Biochemist: The target is a bacterial nuclear transport factor 2 family protein: MSDTAMPDAIRAFVDTTNAGDSEGFVAAFTDDAYLNDWGREFHGRDGVASWNETDNIGKRSHFDVHGIRAGRMPEQYLLTLTVSGDGYNGPGTFTFDLRDGLIARFLIA

The starting antibody Fv, with its heavy (HC) and light (LC) chains each numbered sequentially, is: VH: EVQLVQSGAEVKKPGSSVKVSCKASGGSFDFSLFSWVRQAPGQGLEWMGAIIPYLGTANYAQKFQGRVTITADESTSTAYMELSSLRSEDTAVYYCARQGGDYYALMYWGQGTLVTVSS VL: NFMLTQPHSVSESPGKTVTISCTRSSGSFDRKDVQWYQQRPGSAPTTVIYEGNKRASGVPDRFSGSIDSSSNSASLTISGLKTEDEADYYCQSKESDTRNLIFGGGTKLTVL

Folding the sequences together gives this model.
Amino acid sequence: MSDTAMPDAIRAFVDTTNAGDSEGFVAAFTDDAYLNDWGREFHGRDGVASWNETDNIGKRSHFDVHGIRAGRMPEQYLLTLTVSGDGYNGPGTFTFDLRDGLIARFLIA
Amino acid sequence: EVQLVQSGAEVKKPGSSVKVSCKASGGSFDFSLFSWVRQAPGQGLEWMGAIIPYLGTANYAQKFQGRVTITADESTSTAYMELSSLRSEDTAVYYCARQGGDYYALMYWGQGTLVTVSS
Amino acid sequence: NFMLTQPHSVSESPGKTVTISCTRSSGSFDRKDVQWYQQRPGSAPTTVIYEGNKRASGVPDRFSGSIDSSSNSASLTISGLKTEDEADYYCQSKESDTRNLIFGGGTKLTVL
């Protein structure tokens, strides 16, 4: 049982995806963000925007959140969810490293 | 320059386990995806599973679920594959391979480790 | 949960062109998920084509790749065949939901 509160940046990540708000989605990340989607690497907000178009909001993704827990690293969180849409459909675990209240790293394995 | 150097050949008895190492140099270790692929004599390539060391959680092919453990040690830049309950059909060359930055292709391969399972 | 089917072997004379097929049993190829590997006897595989049609560094331009959506197949084409092209060739794709890598059965190319 986790009683970890969802950080504002991760809530924004979820809410903007479900609303189709690409500008708000990218704004949840740091300027120098790192995104890793099963070994595909994306750098900075431009990289995040690119991934958002090809794999996320551009695929009309919807997130049904099941829970969040603290990870093994400081300011790290694991979000469990179900993804639906025109791309990937199924369960997922998203790993976030935060810095200064924004997402510095986002990894999917 | 990315290089993957694997541990030496092994001869094992049925029912035992083997652990193969893959020392990486050049490029990022922690965020790279490392796969293990095997090839039985005269046979094709068979994917066993993969890990991103930073995340520490491995993904396994269904066939090997329960018998294979894939791990990584960030401090030594070394990935490991352990296969348990060995049988004669596990005789194969075991490769580690690293995904390139060019998405999903296994661009860098270790030299392979021959594991022979014989009674 | 799909299979990739390749011919077991193909052969052709030096200077000619060969095409090796890779047919996917279900679902469609995504171009970014189609790779081709070359394996010479006694050696580890090396990448020759990635993302369906891109050549890996150092691969001659006589190697090319394509995807035909209507037949749900990928192809590796080698023109101007040389004896050094004699090798096993594997196609590979990825199952998106499980992220499992799937290899074709391999094709032995003989250059006669």

Structural biologist: All structures and changes in binding here are computed, and none is confirmed by measurement.

Biochemist: What does HC G101T do?

Structural biologist: The glycine, in CDR-H3, has no steady contact. With threonine, predicted affinity rises. It rests against target E41 and pairs with it through a backbone hydrogen bond, probably outweighing HC Q99's lost contacts with target G39. This mutant becomes the template.

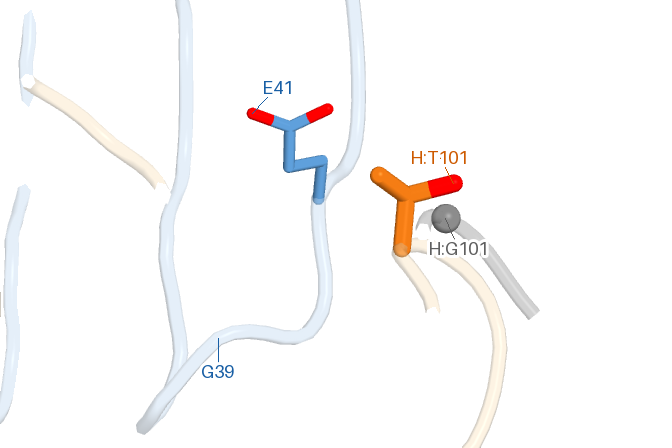
HC G101T beside target G39 and E41, with the old residue gray, the new one orange and the target blue. The close-ups each come from a single predicted structure, whose polar contacts are dashed; some don't hold up in repeat predictions, and the text doesn't count them.

Biochemist: And HC Y54F/T101D/Y104S?

Structural biologist: HC Y54 hydrogen-bonds to target R72, D97 and R105, HC T101 to target E41, and HC Y104 to target R40. The mutant is predicted to bind far worse. No reliable pose emerges, though losing both tyrosines' side-chain bonds could contribute.

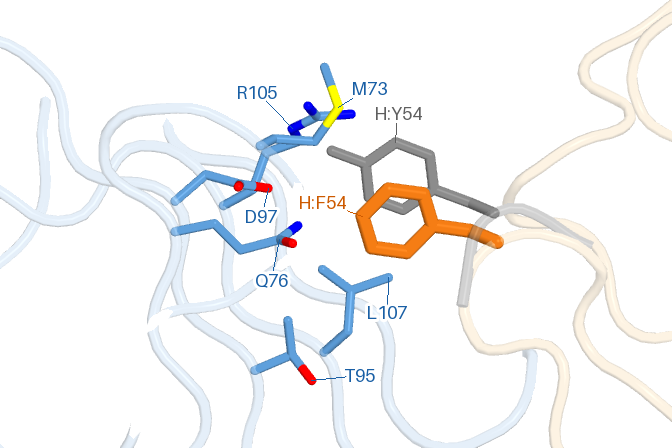
HC Y54F among target Q76, D97, R105 and L107.

Biochemist: What about HC L55F/G100D/T101N?

Structural biologist: The leucine lies against target T95, L107 and A109, the glycine grazes target G39, and the threonine holds target E41. Predicted affinity falls. Asparagine keeps that hold, but phenylalanine trades target T95 for I108, and HC F31 and L33 lose contacts, suggesting disturbed packing.

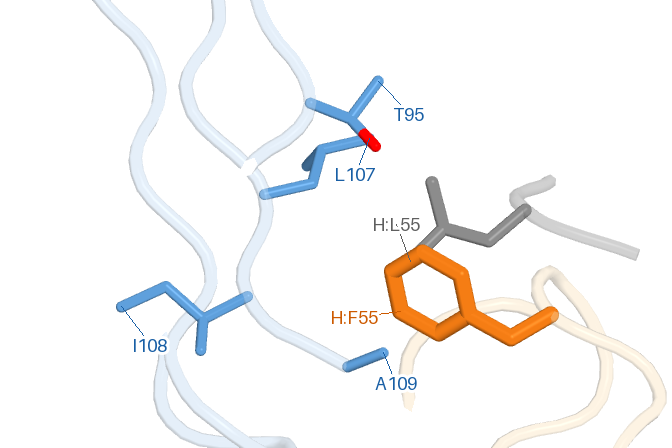
HC L55F against target T95, L107, I108 and A109.

Biochemist: How does HC T101G with LC D97Y/R99K fare?

Structural biologist: HC T101 contacts target E41, LC D97 brushes target Y88 and N89, and LC R99 touches target W38 and salt-bridges target D37. These swaps are predicted to diminish binding. The tyrosine finds hydrophobic partners, including target Y88 and F94, which apparently cannot repay the lost salt bridge and threonine packing.

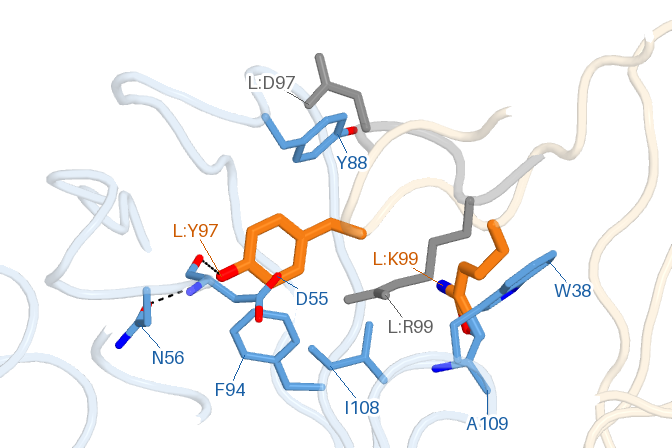
LC D97Y/R99K near target W38, Y88, F94 and A109, with the old binder laid onto the new pose.

Biochemist: And LC S96Y alone?

Structural biologist: The serine only skims target Y88. Tyrosine is expected to reduce affinity. Its ring adds no real contact, and HC T101 loses its backbone bond to target E41, a possible indirect cause.

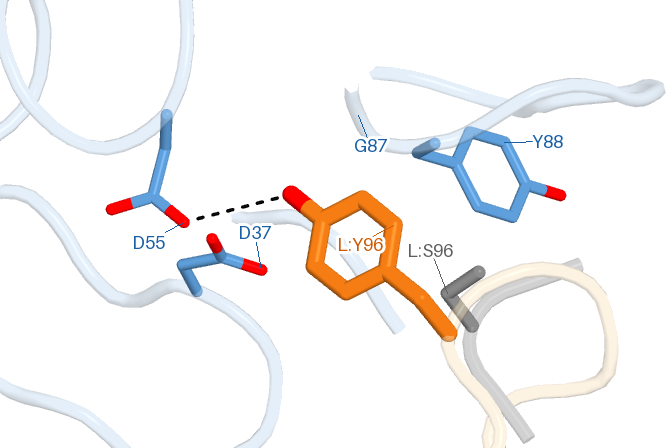
LC S96Y near target G87 and Y88.

Biochemist: What happens with HC F31V?

Structural biologist: This CDR-H1 ring sits against target Y34, R105 and L107. Predicted affinity falls sharply. Valine keeps the contact with target Y34 and a backbone bond to target N36, but seems too short to reach the other two. HC Y54 also loses its bond to target R105.

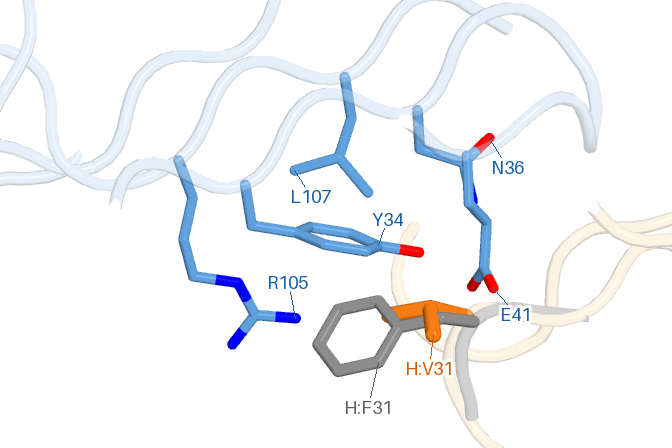
HC F31V beside target Y34, N36, R105 and L107.

Biochemist: How about HC Y104E with LC K94Y/R99E?

Structural biologist: HC Y104 holds target R40, both LC residues touch target W38, and LC R99 pairs with target D37. The combination is predicted to destabilize the complex. The antibody docks differently, with all three new residues near target R72. Placing glutamate opposite target D37 may disfavor the original pose.

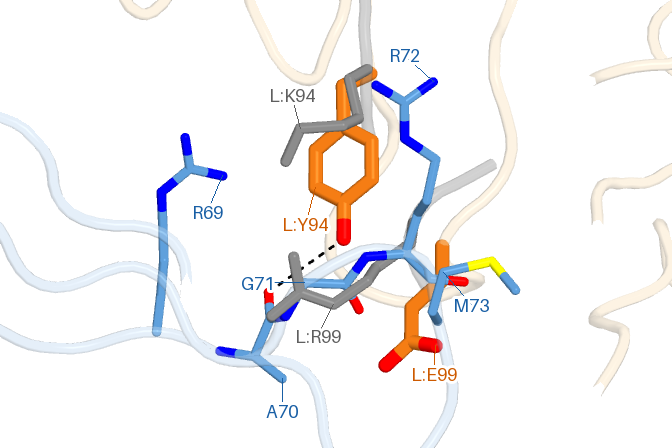
LC K94Y/R99E near target R72, with the old binder laid onto the new pose.

Biochemist: And HC L33N/T101S with LC A56P?

Structural biologist: The leucine covers target W38 and G39, the threonine meets target E41, and the alanine has no steady partner. This mutant is predicted to bind worse. Serine preserves the threonine's contacts and proline adds none. Asparagine loses target G39 and may be too polar for the tryptophan.

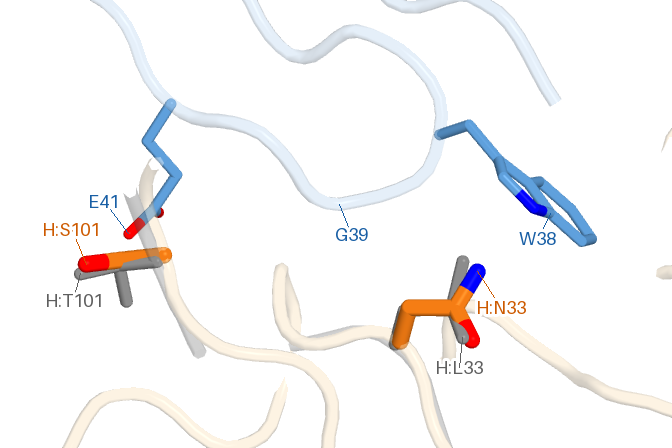
HC L33N/T101S beside target W38, G39 and E41.

Biochemist: What does HC I52W do?

Structural biologist: This CDR-H2 isoleucine leans on target W38. The swap is expected to reduce affinity greatly. No dependable pose results, so it is only an inference that the larger ring has no room.

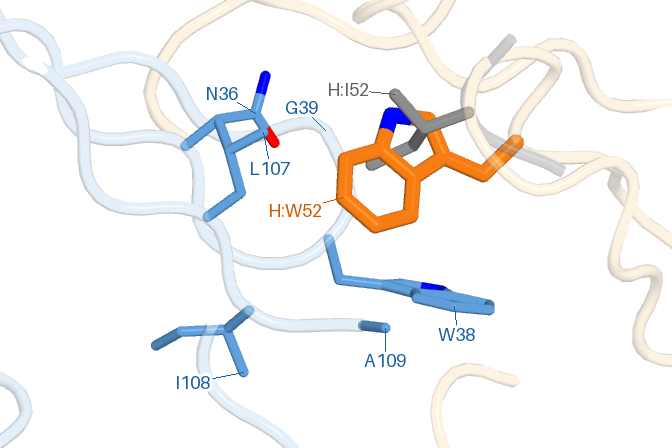
HC I52W near target W38, L107 and A109.

Biochemist: And HC F31W/L55Q with LC D97T?

Structural biologist: Both HC residues pack around target L107, while the aspartate grazes target Y88 and N89. Predicted affinity falls steeply. The antibody cannot be placed with confidence, but added bulk and polarity might spoil that hydrophobic packing.

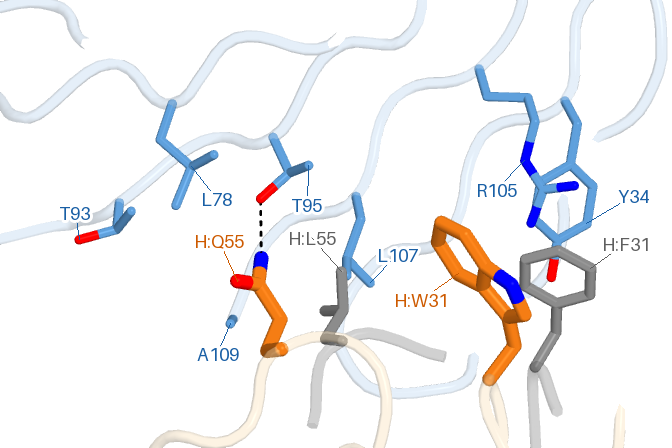
HC F31W/L55Q among target Y34, T95, R105 and L107.

Biochemist: What about LC D97L?

Structural biologist: The aspartate sits at the edge of target Y88 and N89. Leucine is predicted to diminish binding. It only skims target Y88 through P91. HC L33 loses target G39 while LC K32 gains a salt bridge to target D55, so the contacts give no clear explanation.

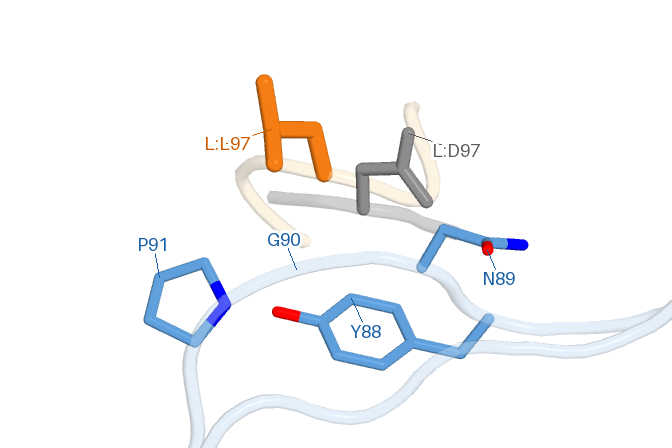
LC D97L along target Y88, N89, G90 and P91.

Biochemist: How does HC Y54D/Q99G/T101L fare?

Structural biologist: The tyrosine bonds to target R72, D97 and R105, the glutamine to target W38's backbone, and the threonine to target E41's. These swaps are predicted to destabilize the complex severely. There is no trustworthy pose, though lost hydrogen bonds and an acid near target D97 are plausible causes.

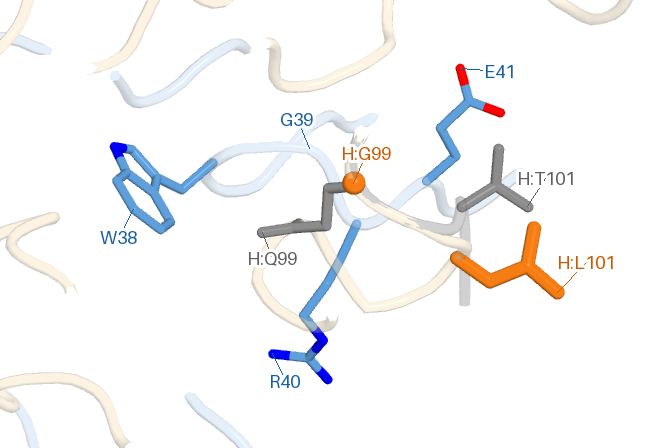
HC Q99G/T101L by target W38 through E41, with the mutant laid onto the template's pose.

Biochemist: And HC D102K with LC K32N/S96R?

Structural biologist: The aspartate brushes target R40 and E41, the lysine has no steady contact, and the serine skims target Y88. This set is predicted to boost binding. LC R96 lies along target G87 and Y88 and hydrogen-bonds to the glycine's backbone. The other two gain no contacts, so arginine's reach may explain it, although no mutant isolates it. All three swaps join the template.

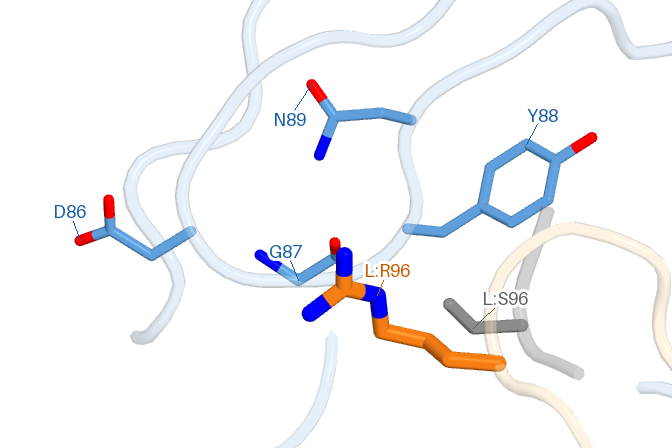
LC S96R beside target D86, G87, Y88 and N89.

Biochemist: What about HC L55F/M107A with LC R31E?

Structural biologist: The leucine contacts target T95, L107 and A109, and the methionine has no steady partner. The arginine salt-bridges target D55 but sits near the like-charged target R40. Predicted affinity falls. Glutamate pairs with target K59 instead, and phenylalanine shifts toward target I108. HC F31 and Y54 lose contacts, which may be the cost.

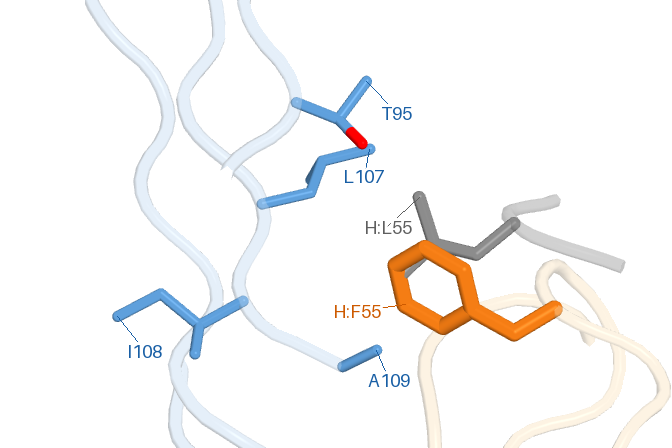
HC L55F with target T95 and L107 through A109.

Biochemist: And HC L55F by itself?

Structural biologist: The leucine starts with those same contacts, and the mutant is predicted to bind worse. The ring again exchanges target T95 for I108. HC F31 loses target Y34, and HC Y54 its bonds to target R72 and D97, so the bulk probably unsettles its neighbors.

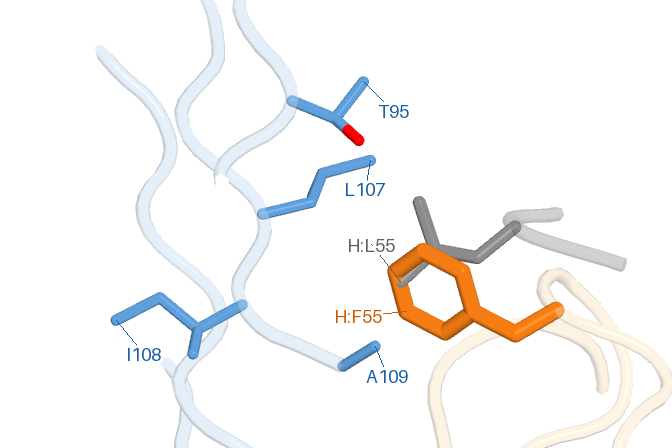
The single swap HC L55F beside target T95, L107, I108 and A109.

Biochemist: What happens with HC L55F/G100D/Y104S?

Structural biologist: The leucine packs as before, the glycine grazes target G39, and the tyrosine rests on and bonds to target R40. The trio is expected to reduce affinity substantially. Phenylalanine shifts again, aspartate gains nothing and serine loses the arginine. HC Y54 and Q99 also shed hydrogen bonds, so the losses likely accumulate.

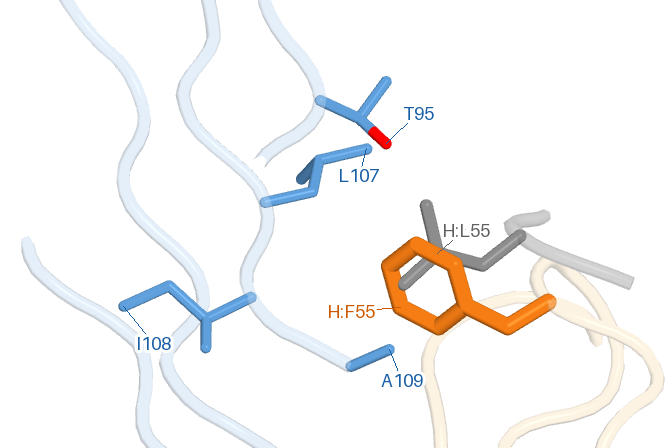
HC L55F facing target T95, L107, I108 and A109.

Biochemist: How about HC F31L/Y54M/T101N?

Structural biologist: The two rings flank target L107, with the tyrosine bonding to target R72, Q76, D97 and R105, and the threonine holds target E41. This mutant is predicted to bind much worse. Asparagine adds a bond to target E41, but leucine loses target R105 and methionine scarcely reaches it. Losing the tyrosine's polar network probably matters.

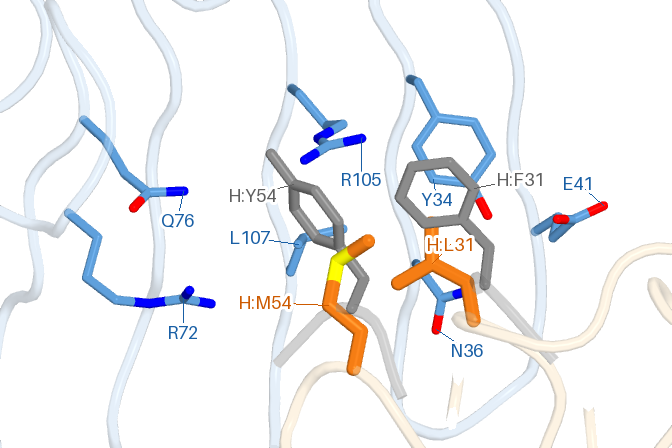
HC F31L/Y54M among target Y34, R72, Q76, R105 and L107.

Biochemist: And HC L33V/L55F with LC D30F?

Structural biologist: HC L33 covers target W38 and G39, HC L55 meets target T95, L107 and A109, and LC D30 has no steady partner. Together the swaps are predicted to stabilize the complex. Valine retains target W38, HC F55 covers target L107 through A109, and LC F30 gains packing against target K59 and G87. Since HC L55F alone is unfavorable, the new LC contact or the smaller valine may compensate. The template takes all three.

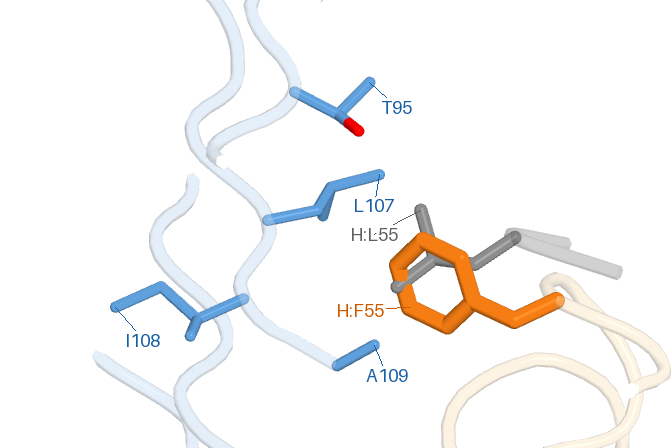
HC L55F alongside target T95, L107, I108 and A109.

Biochemist: Which design comes out best overall?

Structural biologist: That one, carrying HC L33V/L55F/G101T/D102K and LC D30F/K32N/S96R. It has a confidently modelled interface and is predicted to bind far better than the start: VH: EVQLVQSGAEVKKPGSSVKVSCKASGGSFDFSVFSWVRQAPGQGLEWMGAIIPYFGTANYAQKFQGRVTITADESTSTAYMELSSLRSEDTAVYYCARQGTKYYALMYWGQGTLVTVSS VL: NFMLTQPHSVSESPGKTVTISCTRSSGSFFRNDVQWYQQRPGSAPTTVIYEGNKRASGVPDRFSGSIDSSSNSASLTISGLKTEDEADYYCQSKERDTRNLIFGGGTKLTVL

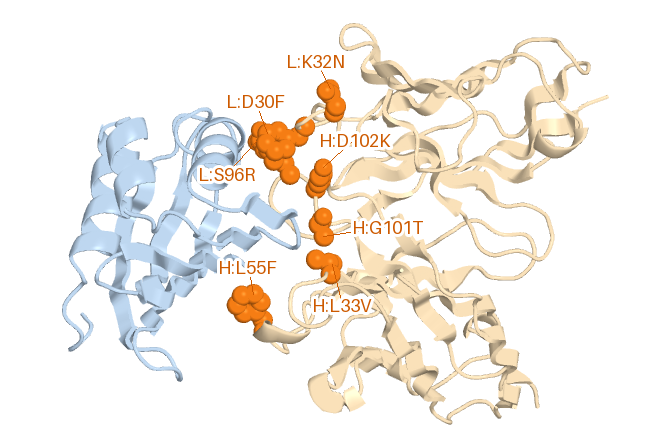
The whole final complex, with the target pale blue, the binder pale orange and the changed side chains as orange spheres.

Biochemist: So what does this target want from a binder?

Structural biologist: The predictions favor modest hydrophobic side chains at HC 33, 50 and 52 around target W38, and aromatics beside target L107: phenylalanine at HC 31 and a hydrogen-bonding tyrosine at HC 54. Along target W38 through E41, they favor HC Q99, T101 and Y104 for hydrogen bonds, with LC R99 against the tryptophan. Near target G87, they favor arginine at LC 96 and phenylalanine at LC 30, though each appears only alongside other swaps.

They disfavor shrinking HC 31 to valine, enlarging HC 52 to tryptophan, and placing tyrosine at LC 96 or leucine at LC 97. Every combination replacing HC Y54, HC Y104 or LC R99 is also predicted to bind worse, and phenylalanine at HC 55 is favored only together with HC V33 and LC F30.